Q: The target is a bacterial DUF4926 domain-containing protein: MITELDRVVLTHDLAEYNLKVGDIGTVVLVHQEGLGYEVEFMTLTGQTITIISLFSSQIRAIGNREIAQARVLS

The starting antibody Fv, numbered sequentially along each chain, is: VH: EVQLVQSGAEVKKPGASVKVSCKASGYTFTGYSIHWVRQAPGQGLEWIGGILAKFDFKIYRRKFQGRVTMTADTSTSTVYMELSSLRSEDTAVYYCARRFLGYYAYWGQGTLVTVSS VL: DVQVTQSPSSLSASVGDRVTITCRSSQSISESSGLSLLSWYLHKPGKAPQLLIYEVSKRASGVPDRFSGSGSGTDFTLTISSLQPEDFATYYCMQMHGNIGTFGQGTKVEIK

In silico complex, binder last:
Amino acid sequence: MITELDRVVLTHDLAEYNLKVGDIGTVVLVHQEGLGYEVEFMTLTGQTITIISLFSSQIRAIGNREIAQARVLS
Amino acid sequence: EVQLVQSGAEVKKPGASVKVSCKASGYTFTGYSIHWVRQAPGQGLEWIGGILAKFDFKIYRRKFQGRVTMTADTSTSTVYMELSSLRSEDTAVYYCARRFLGYYAYWGQGTLVTVSS
Amino acid sequence: DVQVTQSPSSLSASVGDRVTITCRSSQSISESSGLSLLSWYLHKPGKAPQLLIYEVSKRASGVPDRFSGSGSGTDFTLTISSLQPEDFATYYCMQMHGNIGTFGQGTKVEIK
Repeated sequence: MITELDRVVLTHDLAEYNLKVGDIGTVVLVHQEGLGYEVEFMTLTGQTITIISLFSSQIRAIGNREIAQARVLS
Repeated sequence: EVQLVQSGAEVKKPGASVKVSCKASGYTFTGYSIHWVRQAPGQGLEWIGGILAKFDFKIYRRKFQGRVTMTADTSTSTVYMELSSLRSEDTAVYYCARRFLGYYAYWGQGTLVTVSS
Repeated sequence: DVQVTQSPSSLSASVGDRVTITCRSSQSISESSGLSLLSWYLHKPGKAPQLLIYEVSKRASGVPDRFSGSGSGTDFTLTISSLQPEDFATYYCMQMHGNIGTFGQGTKVEIK
């Protein structure tokens, strides 16, 4: 189950922020036992892009065999 | 039950500032952002901005950037909106509202701010 | 910037009439996420806005079933199947895009 401080992966684009499927965020709040989440997205240098409310359907947990790649935000 | 109670009406002169409060009760204050929406006479609803108190995370509509400041006091479960350099077109009823996901189900009663010379 | 336009700006109707209000957004979020964050509000002078419909078609708690919402993409509709005396008000749609809520300009429903 997804909990606070878990890393999560977008399953849908967030076009307003130029965030895409596969981008990784951190759960900072859990709403109503996992109906929704506040998720923080940061650049690799630690600058917060946004904290945004997402439904459980818009994220998934990181997979056991997944590796992060750097994508240029723009 | 969730309640949002706002401070009382204000009358200000152009160029002054106003600070409106919104006291929350009936829920975990830090678990939801509070947003501000206004309605000027004869106009529709206009979103101003919002604050997620737990992380002091703020977002303002571009039109208000530089004139609006939102703050929160978690010890009193209160959000404040301060609007500076007031103009007559800032005359409006100002509402606070609690956001959940994509909507606002809970609203304060409104605060009339009148800017007149 | 997202623009949200309602039609009509005002209408006159009688108790019992079917009323339809449309909302058009300049951008669609639903195509990328499968979710549309469009909500409808009722607003009367001297009162706070009241949530009627969220997520396009879901009625908020306590909202009568004569209110319904539909639509997808950029085009959305609020329908009042049989207008009641308490329904004379101004109605707003609002699209949430990221953390920003954009309201339509409103539709005033007046008694004929």

A: All structures and binding effects discussed here are computed, not measured.

Q: How does the mutant with heavy F57H and light S33D fare?

A: It ranks worse than the start, which remains the working design. Heavy F57 lies against target T50 and I51, while light S33 only grazes target Q58. A more polar ring may suit the I51 patch less well, but the mutant cannot be placed reliably, and either mutation could be responsible.

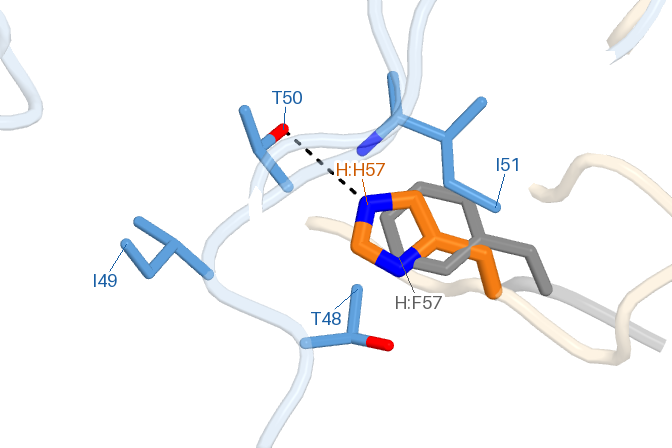
Heavy F57H beside target T50 and I51, with the old side chain gray, the new one orange and target residues blue. These views use one predicted model apiece and draw its polar contacts as dashes; the text follows the consensus of the predictions, so the two can differ.

Q: What about light E55A alone?

A: It is predicted to bind more weakly. Light E55 rests against the ring of target F55, a reminder that glutamate has carbons to pack with as well as a charge. Alanine is probably too short to reach, though the new binding geometry is uncertain.

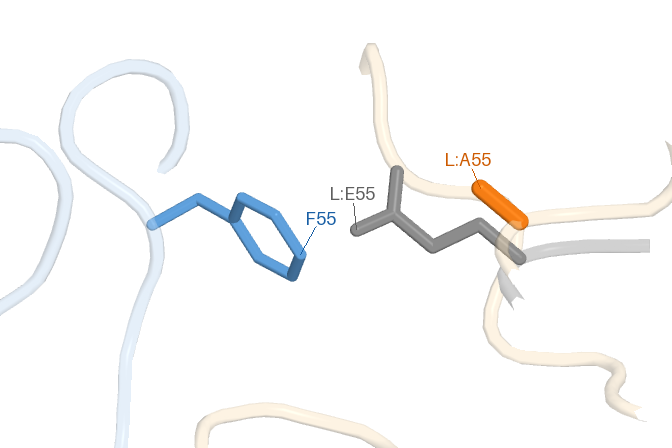
Light E55A beside target F55.

Q: And heavy F57G/F100H?

A: This pair ranks worse. Glycine removes the ring that covers target T50 and I51, and histidine replaces the one meeting target H31, Q32 and L35. Lost nonpolar surface is a plausible cause, but no dependable structure emerges to show it.

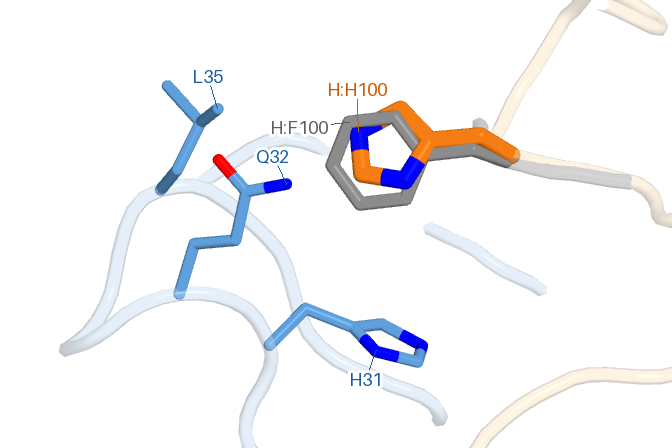
Heavy F100H, overlaid on the earlier pose, near target H31, Q32 and L35.

Q: What happens with heavy K54I/F57I plus light S32N/L35Y?

A: Predicted binding is far weaker, with no clear placement. The mutant gives up the charge that pairs heavy K54 with target E4, along with the heavy F57 ring. It also enlarges light L35, which touches target F55, and alters light S32 near target H12 and D13. The effects cannot be separated.

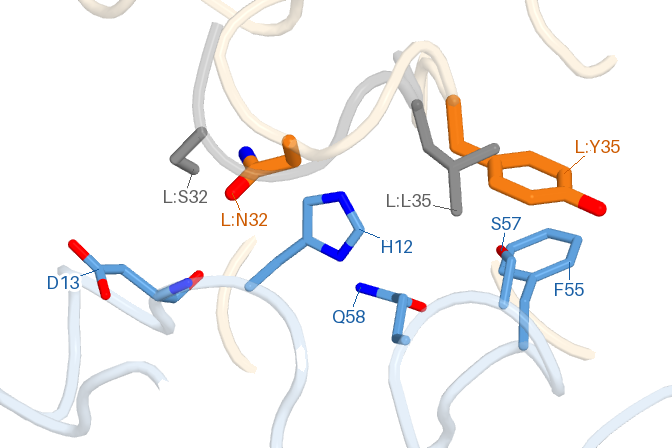
Light S32N/L35Y, overlaid on the earlier pose, near target H12, D13, F55 and Q58.

Q: How does heavy F100M do?

A: It ranks worse. Methionine is still hydrophobic, so the surface formed by target H31, Q32 and L35 may prefer a flat, rigid ring to a flexible chain. Where the methionine would sit is unresolved.

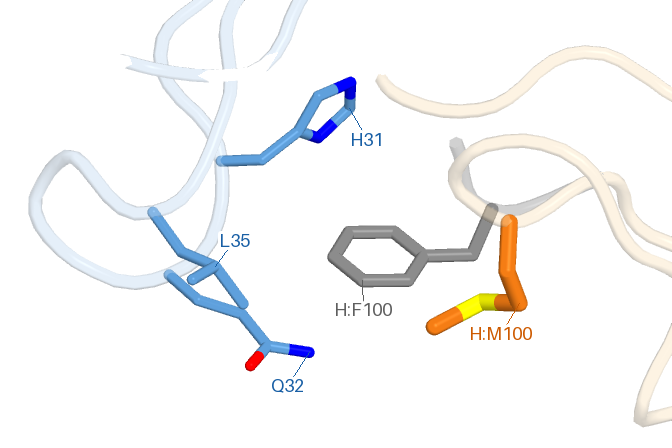
Heavy F100M, overlaid on the earlier pose, near target H31, Q32 and L35.

Q: And heavy L52F?

A: This mutant is predicted to bind more tightly and becomes the working design. In CDR-H2, phenylalanine meets target L29 and E38, just as leucine does. Since the partners are unchanged, the larger ring probably covers the same stretch of the target's strands more fully.

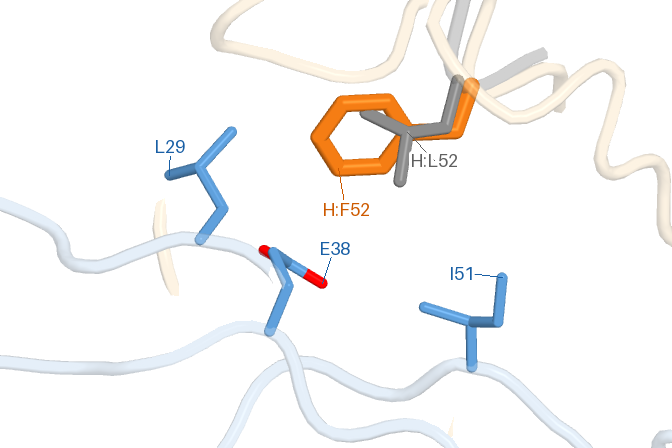
Heavy L52F among target L29, E38 and I51.

Q: What comes of heavy F100V with light S32N/L37Y?

A: It ranks far worse than the working design, and its pose is unreliable. Valine shortens the side chain reaching target H31, Q32 and L35, while tyrosine may crowd the spot where light L37 meets target F55. Light S32 only brushes target H12, but its share cannot be excluded.

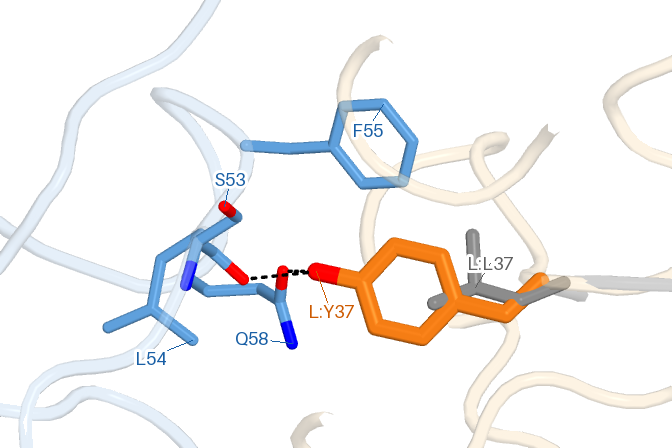
Light L37Y near target S53, L54, F55 and Q58.

Q: What about heavy F55M/F57L with light L35V?

A: It is predicted to bind far more weakly. The heavy-chain rings together cover target V28, T50 and I51, and light L35 leans on target F55. All the replacements are nonpolar, which suggests that shape and reach matter too, although their contacts cannot be established.

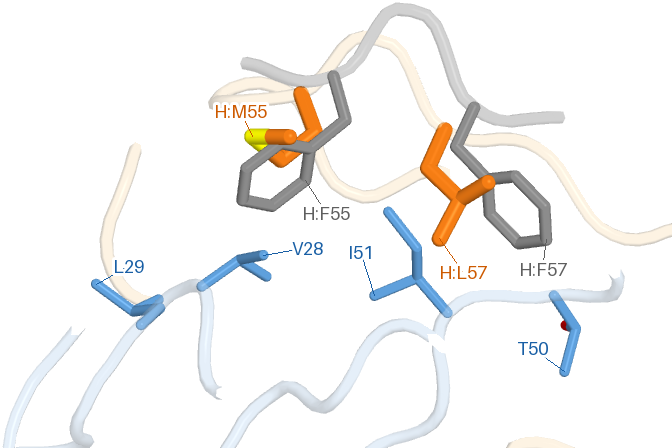
Heavy F55M/F57L beside target V28, L29, T50 and I51.

Q: And heavy Y32K with light L35T/L37K/N99Y?

A: This ranks far worse and yields no trustworthy complex. Heavy Y32 loses its ring beside target H31, and the light-chain leucines around target F55 turn polar or charged. Light N99 hydrogen-bonds to target Y17, T50 and the I51 backbone, a network that bulky tyrosine is unlikely to reproduce. Any of these could contribute.

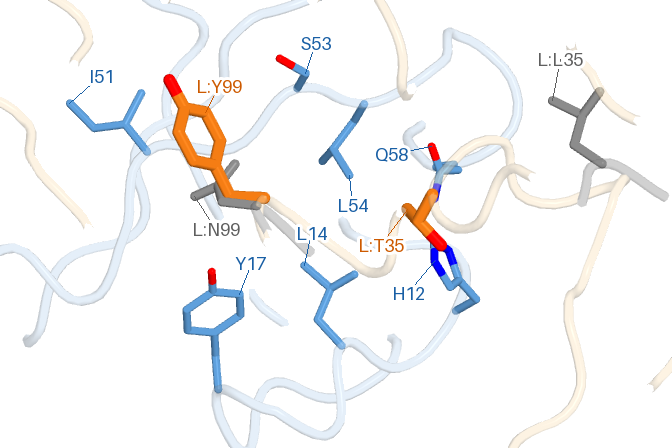
Light L35T/N99Y, overlaid on the earlier pose, near target Y17, I51, S53 and Q58.

Q: How does heavy K54Y with light E55V compare?

A: Binding is predicted to be far weaker. Tyrosine cannot keep the salt bridge to target E4, and valine may fall short of target F55, as suspected for alanine. With the pose in doubt and both changed together, neither explanation is secure.

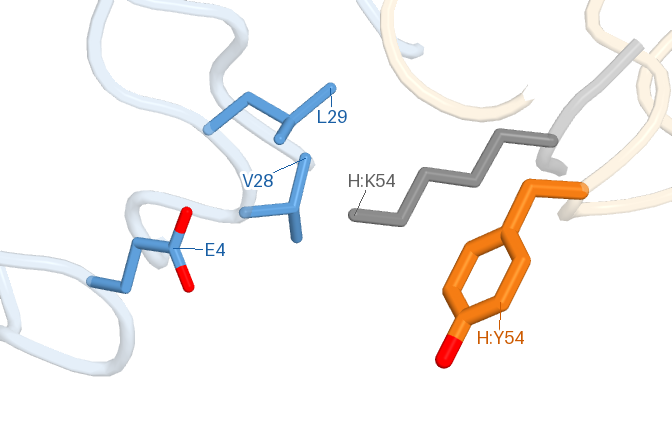
Heavy K54Y near target E4, V28 and L29.

Q: What does light I29A/E31I do?

A: It ranks better, and both mutations join the working design. Neither original CDR-L1 residue holds a steady contact, but light I31 now lies against target F55 and Q58, and light S32 gains a hydrogen bond to target S57. Extra nonpolar cover for target F55 is a likely benefit. Light A29 stays off the target, though it could influence the loop's shape.

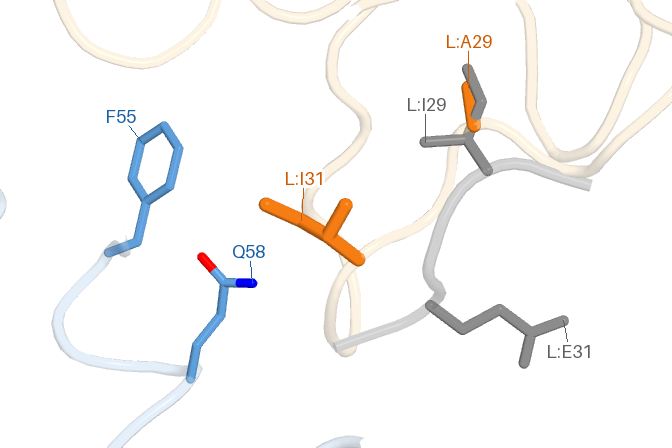
Light I29A/E31I near target F55 and Q58, with the old binder overlaid on the new pose.

Q: And light E55M?

A: The mutant is predicted to bind more weakly. Methionine touches target F55 just as glutamate does, so the contacts do not explain the drop. Taken with the alanine result, it suggests that the carboxylate contributes something beyond reach.

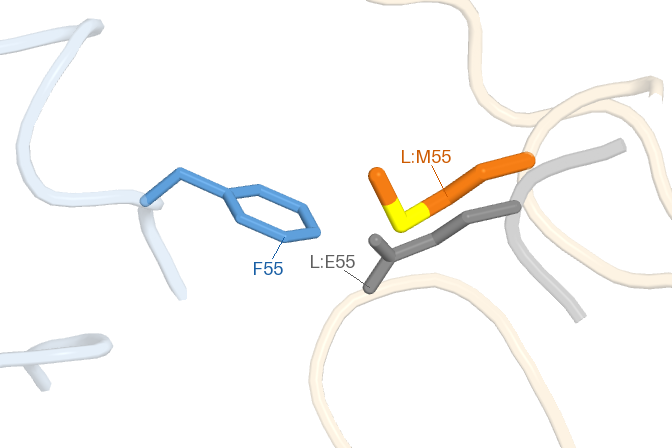
Light E55M beside target F55.

Q: What about heavy G31D/R99Y with light G101A?

A: It ranks far better and becomes the working design. Before and after, heavy position 31 only skims target L29 and H31, heavy 99 skims target S53, and light 101 has no lasting contact.

The differences appear elsewhere. Heavy L101 reaches target G36, and the light G98 backbone hydrogen-bonds to target Y17, while heavy F100 leaves target L35 and light H97 releases target E16. The loops may settle differently, but these exchanges do not readily explain so large a gain or single out a mutation.

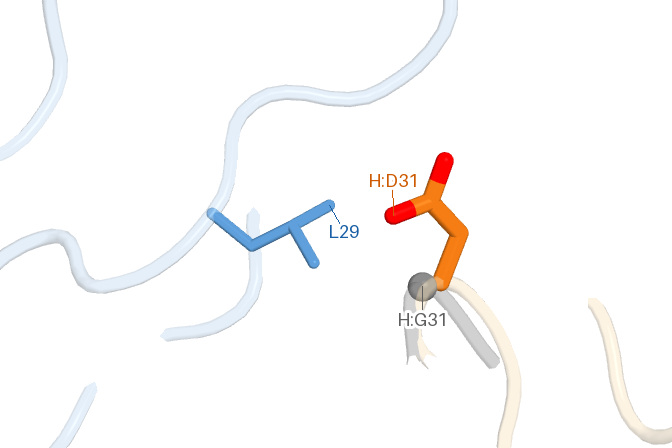
Heavy G31D beside target L29.

Q: How does heavy S33W/F55K with light H97N/G98A fare?

A: It is predicted to bind more tightly, and all four mutations are carried forward. Where serine has no steady contact, heavy W33 hydrogen-bonds to target E38 and presses on I51, as tryptophan's polar NH and broad ring allow. Heavy K55 gives up phenylalanine's contact with target V28 but keeps I51 and adds a salt bridge to target E40. Nearby, heavy F52 gains target I51, and heavy K54 engages target E4 and the V28 backbone.

Light N97 sits more firmly against target E16 than histidine does. Light A98 keeps the backbone bond to target Y17 and adds packing against target E16, Y17 and I52. The credit belongs to the set.

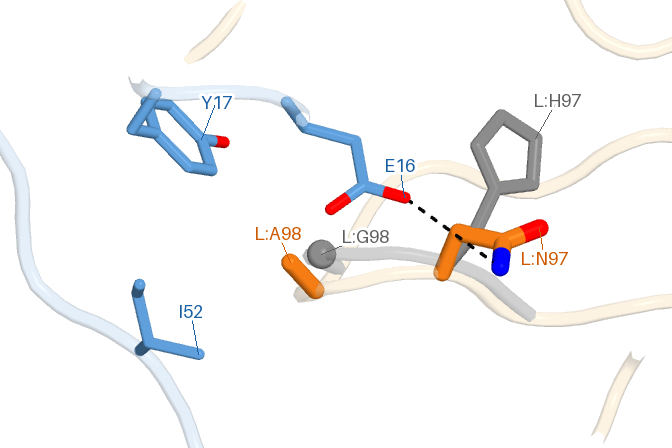
Light H97N/G98A beside target E16, Y17 and I52.

Q: And heavy F57H with light I31L/N97Y?

A: It ranks worse. Heavy H57 makes hydrogen bonds to target T50 and the I51 backbone but loses T48. Light Y97 stays on target E16 and bonds to the backbone of target D13 and A15. Meanwhile, light L31 misses target F55, and the bonds from light Q27 to target E16 and light S32 to target S57 disappear. New hydrogen bonds must pay for displacing water, and these may not offset the losses.

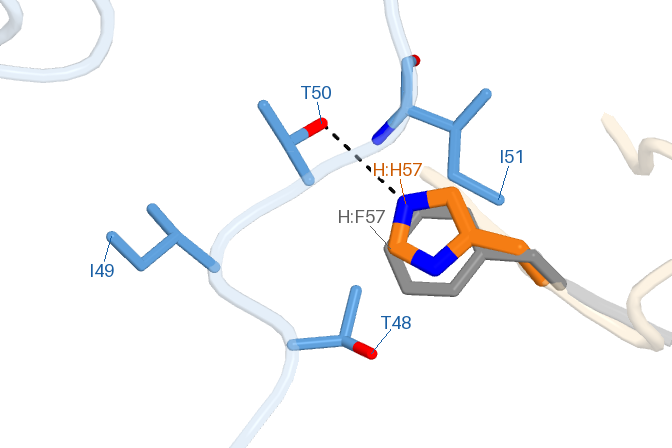
Heavy F57H beside target T48, T50 and I51.

Q: What does heavy D31S do?

A: It ranks about the same, so aspartate stays. Heavy D31 now rests on target L29, whereas serine only grazes target L29 and H31. Neither that packing nor the negative charge seems important.

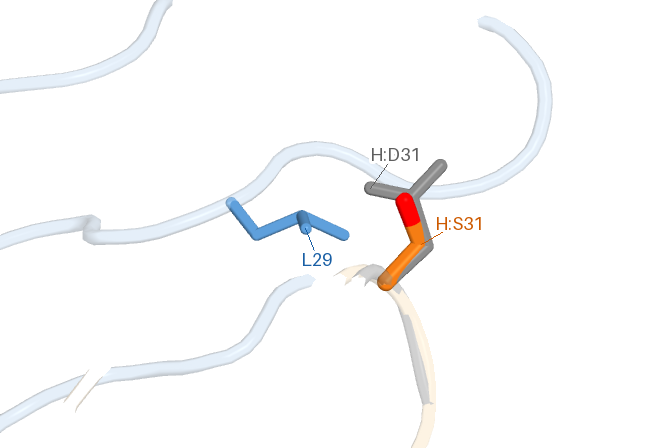
Heavy D31S beside target L29.

Q: What about light M96D?

A: Predicted binding is essentially unchanged, and methionine is kept. Neither residue steadily touches the target from this CDR-L3 position, which may be why such different chemistry is tolerated.

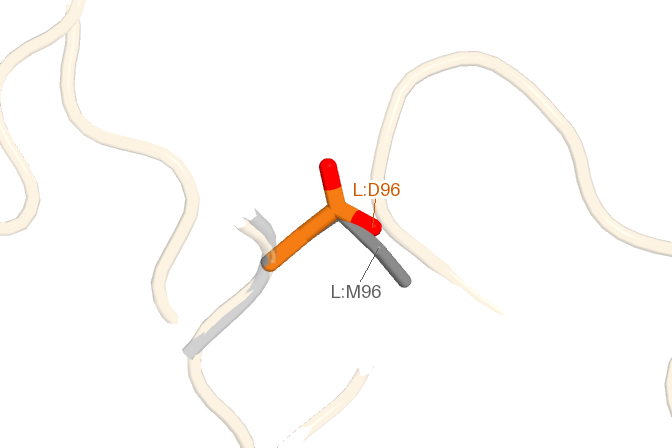
Light M96D, with no target residue close enough to draw.

Q: And heavy K54L?

A: It ranks about level with the working design, which keeps lysine. Leucine trades the bonds to target E4 and the V28 backbone for contact with target L29, which heavy F52 in turn loses. The packing may compensate, or the salt bridge may simply be worth little.

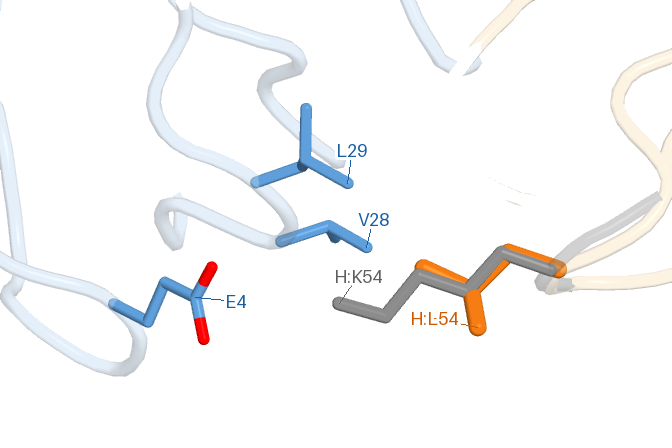
Heavy K54L near target E4, V28 and L29.

Q: Which design is best overall?

A: The one carrying heavy G31D/S33W/L52F/F55K/R99Y and light I29A/E31I/H97N/G98A/G101A. It ranks far better than the start, and its interface is modelled with confidence.

Its sequence is: VH: EVQLVQSGAEVKKPGASVKVSCKASGYTFTDYWIHWVRQAPGQGLEWIGGIFAKKDFKIYRRKFQGRVTMTADTSTSTVYMELSSLRSEDTAVYYCARYFLGYYAYWGQGTLVTVSS VL: DVQVTQSPSSLSASVGDRVTITCRSSQSASISSGLSLLSWYLHKPGKAPQLLIYEVSKRASGVPDRFSGSGSGTDFTLTISSLQPEDFATYYCMQMNANIATFGQGTKVEIK

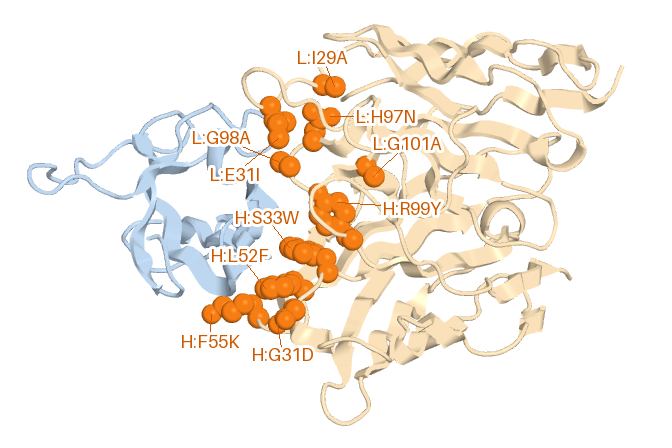
The final complex, with the target pale blue, the binder pale orange and side chains that differ from the start as orange spheres.

Q: What does this target want from a binder?

A: The predictions favor aromatic side chains across its strands: heavy W33, F52 and F57 around target I51, and heavy F100 on target H31 and Q32. Single mutations support heavy F52 and F100, while the evidence for the others comes from combinations. Target F55 is best surrounded by the aliphatic light I31, L35 and L37, with glutamate retained at light 55.

Around these patches, the favored design supplies polar partners: heavy W33 for target E38, heavy K55 for target E40, and light Q27, S32 and N99 for target E16, S57 and S53, respectively. Compact light N97 and A98 fit the target's E16 and Y17 loop. Heavy Y99 and light A101 are worth keeping, since they arrive with a large predicted gain despite little contact.

Heavy 31, heavy 54 and light 96 each tolerate a substitution. The predictions argue against replacing heavy F100 or light E55, and against combinations that remove heavy F57 or disturb the leucines around target F55.